Biochemist: The target is the HicA protein, possibly just one domain of it: MNHSHRKVLHSLFAHPIPTNLHLHEVESVLRELGAEIGHSGHGRFTATLAGHHVSLHGGDHGLTRDEVAQVRKALEAAGIAPADFPA

The starting binder is a nanobody, numbered sequentially along its chain: QVKLQESGGGLVQPGGSLRLSCASSVPISSFFNMGWYRQAPGKQRELVAGIYLGGATNYADSVKGRFTISRDDAKNTVFLQMNSLTTEDTAVYYCNAVLWYDTTRTEYWGQGTQVTVSS

Where do they meet?

Structural biologist: The site includes the target's helical residues E32, L33, A77 and A78, strand residue L49, and loop residues G34, A50, G51, I80 and F85. The nanobody reaches it with all three CDR loops. Every structure and binding effect here is computed, and none is an experimental measurement.

Biochemist: What does Y52F do? In CDR2, Y52 rests against the target's L33, I80 and F85.

Structural biologist: Predicted binding is reduced, so tyrosine stays. Phenylalanine keeps those neighbours, but binder T57 loses a backbone hydrogen bond to target R6. The hydroxyl may help position the loop, though the contacts don't show how.

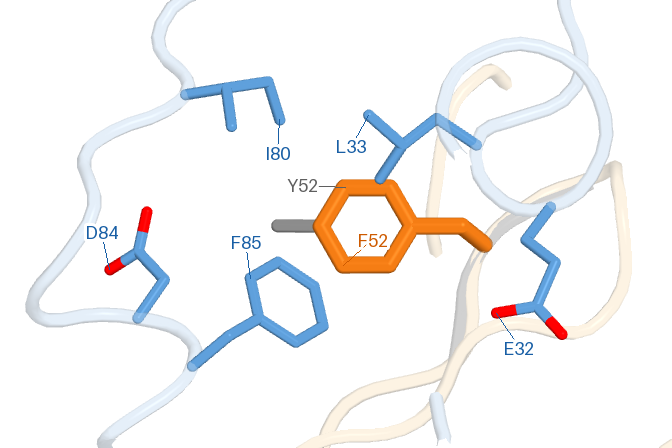
Y52F near target L33, I80 and F85, with the old side chain gray, the new one orange and target residues blue. Only one of the repeated predictions is pictured each time, with dashes for its possible hydrogen bonds; some don't hold up in repeat predictions, and the text doesn't count them.

Biochemist: And W100F, in CDR3, where tryptophan lies against target A50 and A78?

Structural biologist: The modelled interface improves, making this the baseline. Phenylalanine covers both alanines, and binder T103 gains target G51, although binder F32 lets go of A50. The smaller ring probably fits this nonpolar surface more comfortably.

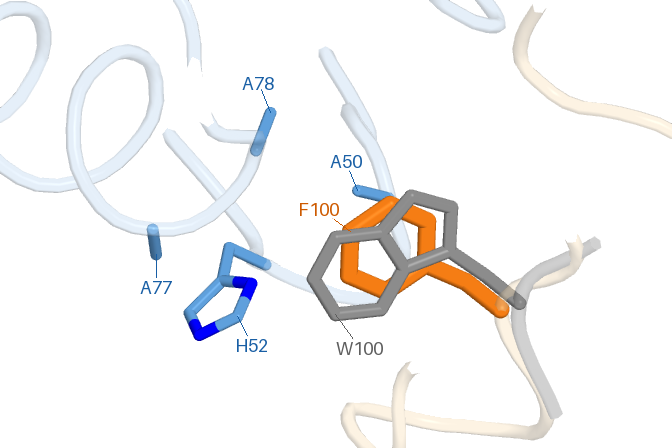
W100F with target A50, H52, A77 and A78.

Biochemist: In CDR1, F32 touches target L49, A78 and I80. What about F32A?

Structural biologist: Predicted binding is greatly reduced, and no reliable binding arrangement emerges. A methyl group is presumably too short to reach that hydrophobic patch.

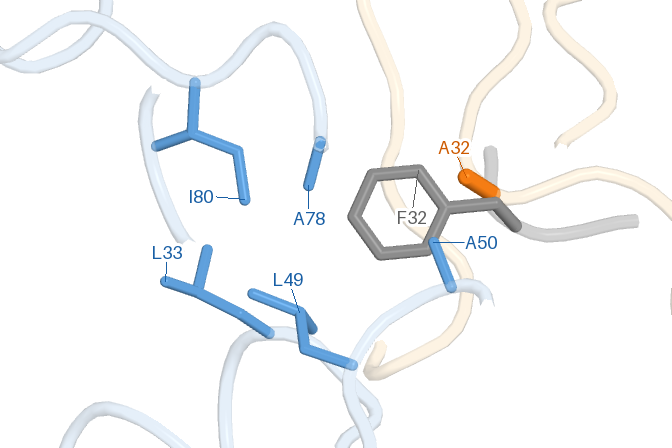
F32A with target L49, A78 and I80.

Biochemist: D102, in CDR3, only grazes target A50 and G51. How does D102N fare?

Structural biologist: Predicted binding is essentially unchanged, and the baseline keeps aspartate. Asparagine makes the same glancing contact, suggesting that the charge matters little here.

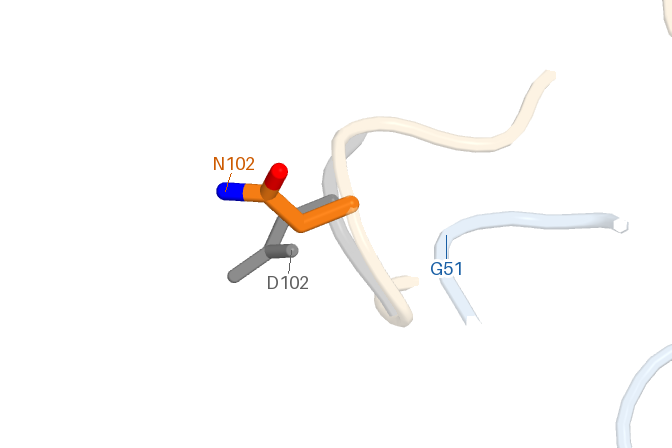
D102N beside target G51.

Biochemist: What about L53R? That CDR2 leucine leans on target G34.

Structural biologist: This variant is predicted to bind more tightly and becomes the baseline. Arginine hydrogen-bonds to the backbone of target G34, which leucine's side chain cannot do. Its positive charge may also suit the nearby target E36.

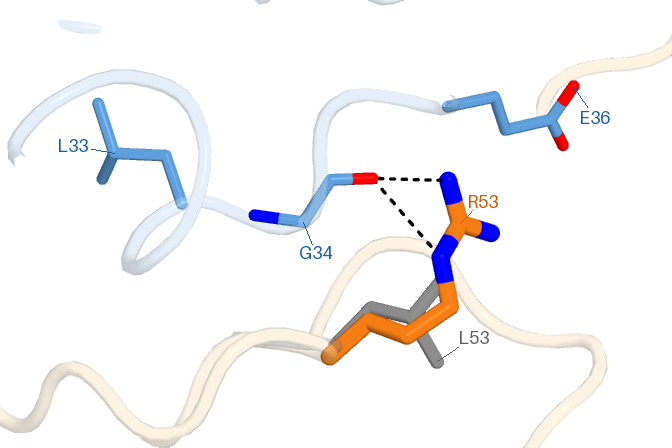
L53R with target L33, G34 and E36.

Biochemist: Its neighbour G54 brushes the target from R31 to G34. What happens with G54N?

Structural biologist: The modelled interface deteriorates sharply, so glycine stays. The nanobody sits differently, with asparagine hydrogen-bonded to the backbone of target A77. The original arrangement may leave no room for a side chain, or need a backbone shape that glycine adopts easily.

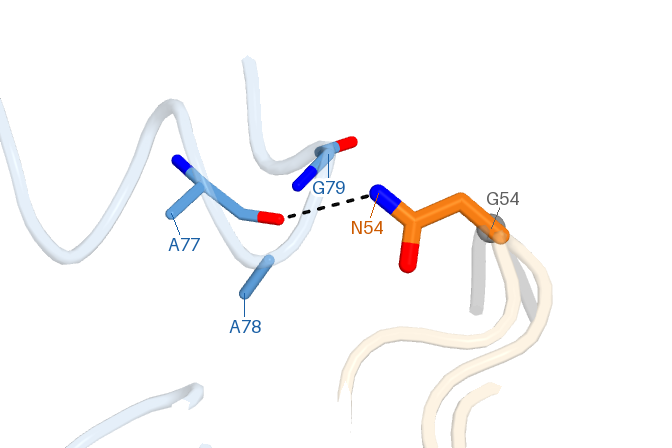
G54N with target A77, A78 and G79, the old binder laid onto the new pose.

Biochemist: How about Y52V, replacing the ring that meets target L33, I80 and F85?

Structural biologist: It is predicted to bind far more weakly, with no dependable placement on the target. Valine is hydrophobic, but probably cannot span those residues.

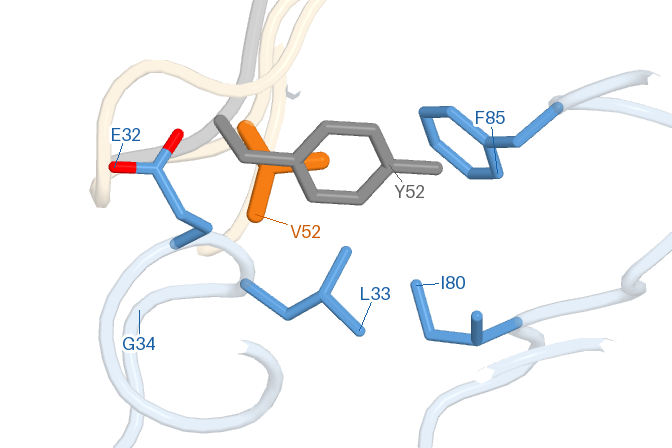
Y52V with target L33, I80 and F85.

Biochemist: Does D102F change the light contact with target A50 and G51?

Structural biologist: Predicted binding stays about level, so the baseline stands. A backbone-to-backbone hydrogen bond appears with target G51, but the ring finds no evident packing partner.

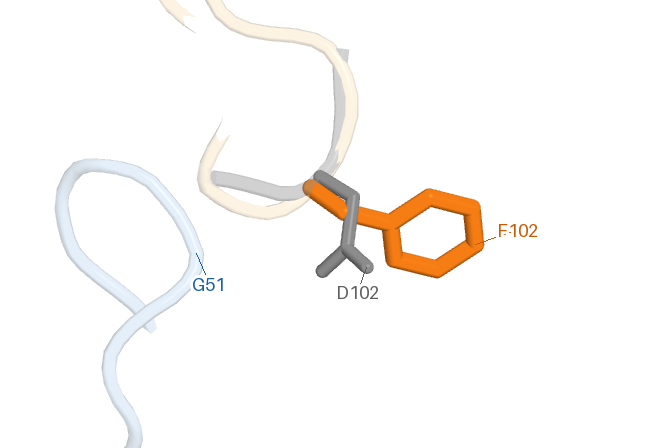
D102F beside target G51.

Biochemist: F100 covers target A50 and A78. What does F100S give?

Structural biologist: Predicted binding is strongly reduced, and phenylalanine remains. Serine touches A50 but misses A78, and binder T103 loses target G51. A small polar side chain likely leaves this nonpolar surface poorly covered.

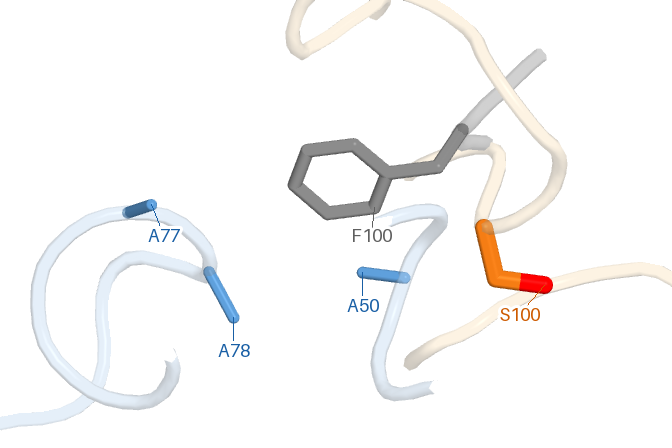
F100S with target A50, A77 and A78.

Biochemist: In CDR2, N58 hydrogen-bonds to the backbone of target D84 and lies against F85. And N58V?

Structural biologist: The modelled interface deteriorates, so we keep asparagine. Valine contacts both residues but cannot donate that hydrogen bond, a plausible cause. Binder D102 gains a backbone bond to target G51, evidently without making up the difference.

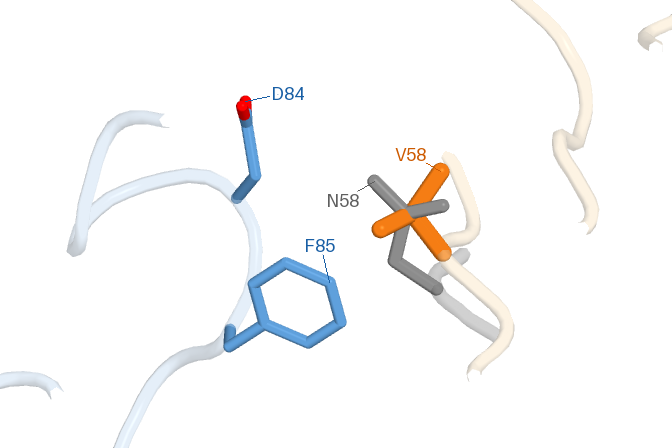
N58V with target D84 and F85.

Biochemist: What about F32L, at the ring touching target L49, A78 and I80?

Structural biologist: Predicted binding is improved, and this is our new baseline. Leucine holds L49 and A78 but gives up I80. Meanwhile, binder R53 settles against target G34, and binder D102 forms the backbone bond with target G51. Trimming the ring may let the other loops seat more closely.

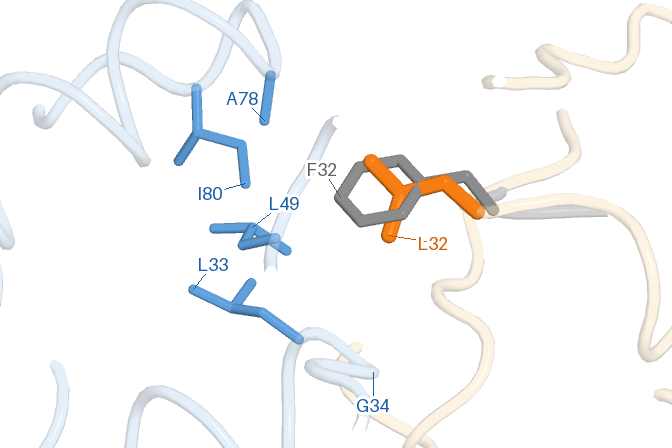
F32L with target L33, L49, A78 and I80.

Biochemist: With leucine against target L49 and A78, how does its isomer do, in L32I?

Structural biologist: That variant is predicted to bind much more weakly, so leucine stays. Isoleucine retains only L49. It branches nearer the backbone, which probably keeps it from reaching A78, so shape appears to matter as well as hydrophobicity.

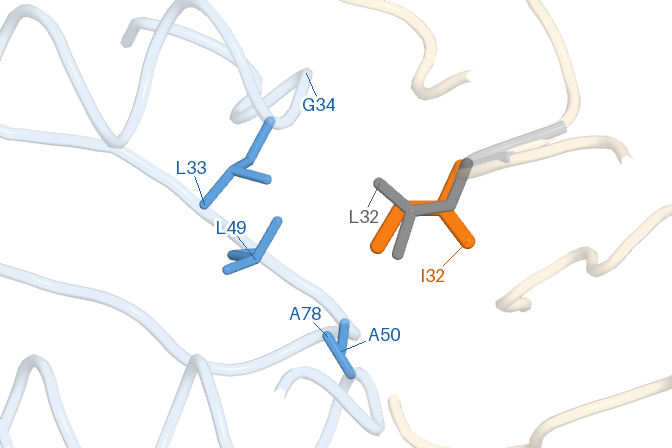
L32I with target L49, A50 and A78.

Biochemist: G55, in CDR2, shares a backbone hydrogen bond with target E32. What comes of G55K?

Structural biologist: Predicted binding is reduced, and glycine is retained. The bond disappears, and lysine scarcely reaches E32 despite their opposite charges. Adding a side chain may disturb the loop's shape.

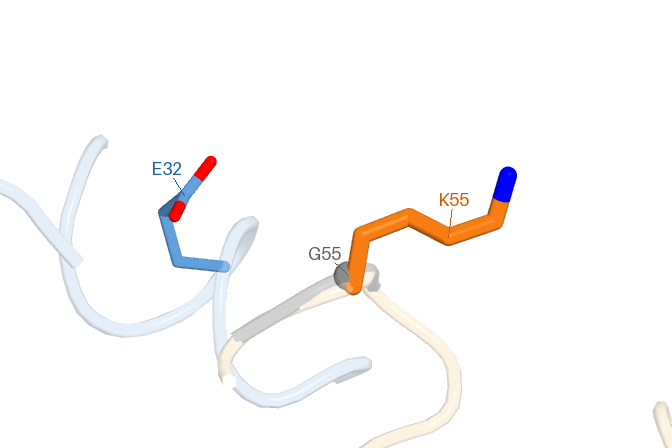
G55K beside target E32.

Biochemist: D102 now bonds backbone to backbone with target G51. What about D102T?

Structural biologist: Predicted binding is about the same, leaving aspartate in the baseline. Threonine keeps the bond, which fits a contact that needs no particular side chain.

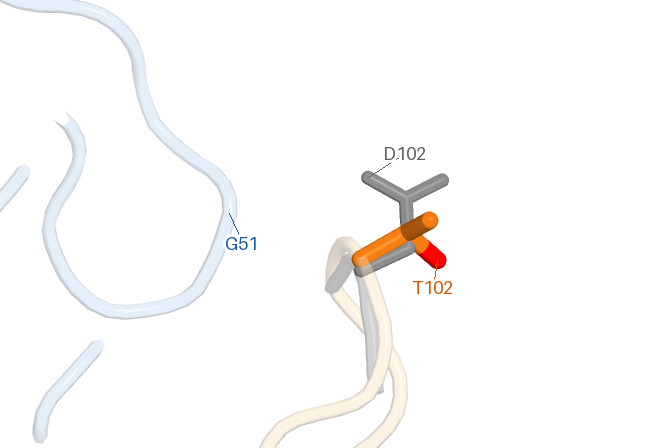
D102T beside target G51.

Biochemist: And Y52K, where tyrosine meets target L33, I80 and F85?

Structural biologist: The modelled interface deteriorates badly, and no convincing complex forms. Lysine likely puts a charge among hydrophobic residues while removing the ring's broad face. Tyrosine remains.

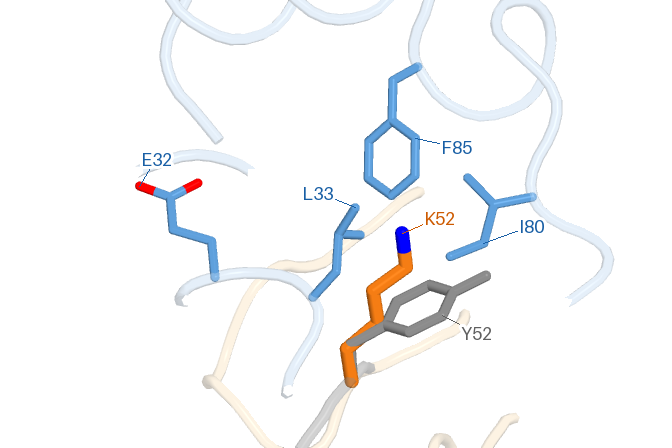
Y52K with target L33, I80 and F85, the variant laid onto the earlier design's pose.

Biochemist: What does F100Y do to the ring resting on target A50 and A78?

Structural biologist: It is predicted to bind more weakly, so the baseline holds. Tyrosine keeps A50 and hydrogen-bonds to the backbone of target A77, but both it and binder L32 lose target A78. Accommodating the hydroxyl seems to cost more in packing than the bond returns.

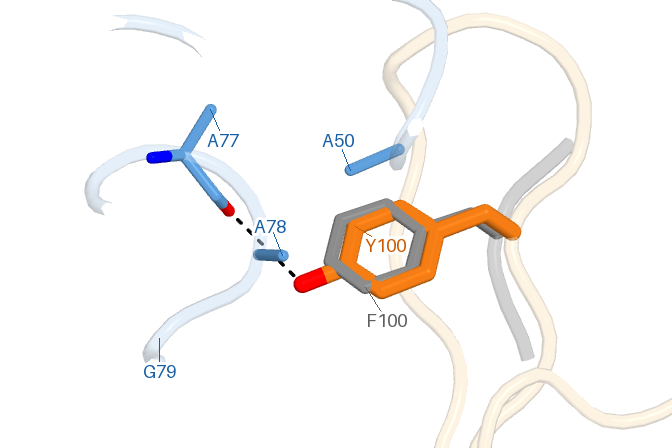
F100Y with target A50, A77 and A78.

Biochemist: Which design comes out best overall?

Structural biologist: The one carrying F32L/L53R/W100F: QVKLQESGGGLVQPGGSLRLSCASSVPISSFLNMGWYRQAPGKQRELVAGIYRGGATNYADSVKGRFTISRDDAKNTVFLQMNSLTTEDTAVYYCNAVLFYDTTRTEYWGQGTQVTVSS

It is predicted to bind far more tightly than the start, with a confidently modelled interface. In this complex, binder R53 also forms a salt bridge with target E36, while binder N58 contacts target F85 without the D84 hydrogen bond.

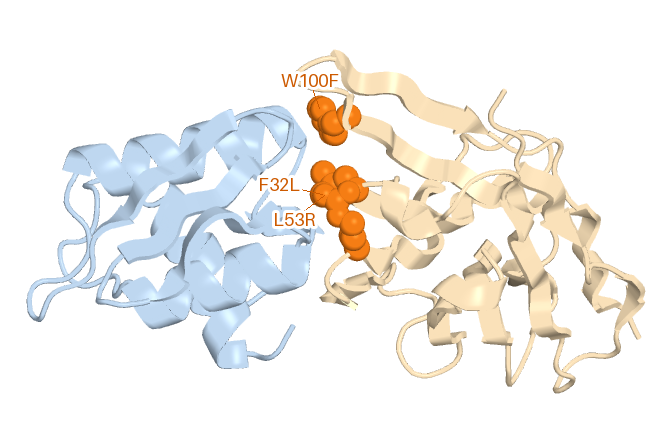
The final complex, target pale blue and binder pale orange, with side chains that differ from the start as orange spheres.

Biochemist: So what does this target want from a binder?

Structural biologist: The predictions favor well-fitted hydrophobic side chains: leucine at binder position 32 against target L49 and A78, tyrosine at 52 against target L33, I80 and F85, and phenylalanine at 100 over target A50 and A78. Around these, they favor binder R53 facing target G34 and E36, asparagine over valine at 58, and glycines at 54 and 55, where the binder's G55 and A56 bond backbone to backbone with target E32. Binder position 102 tolerates every replacement tried.

They argue against small side chains at binder positions 32, 52 and 100, isoleucine at 32, lysine or loss of the hydroxyl at 52, and an added hydroxyl at 100, whose new hydrogen bond comes at the expense of packing on target A78.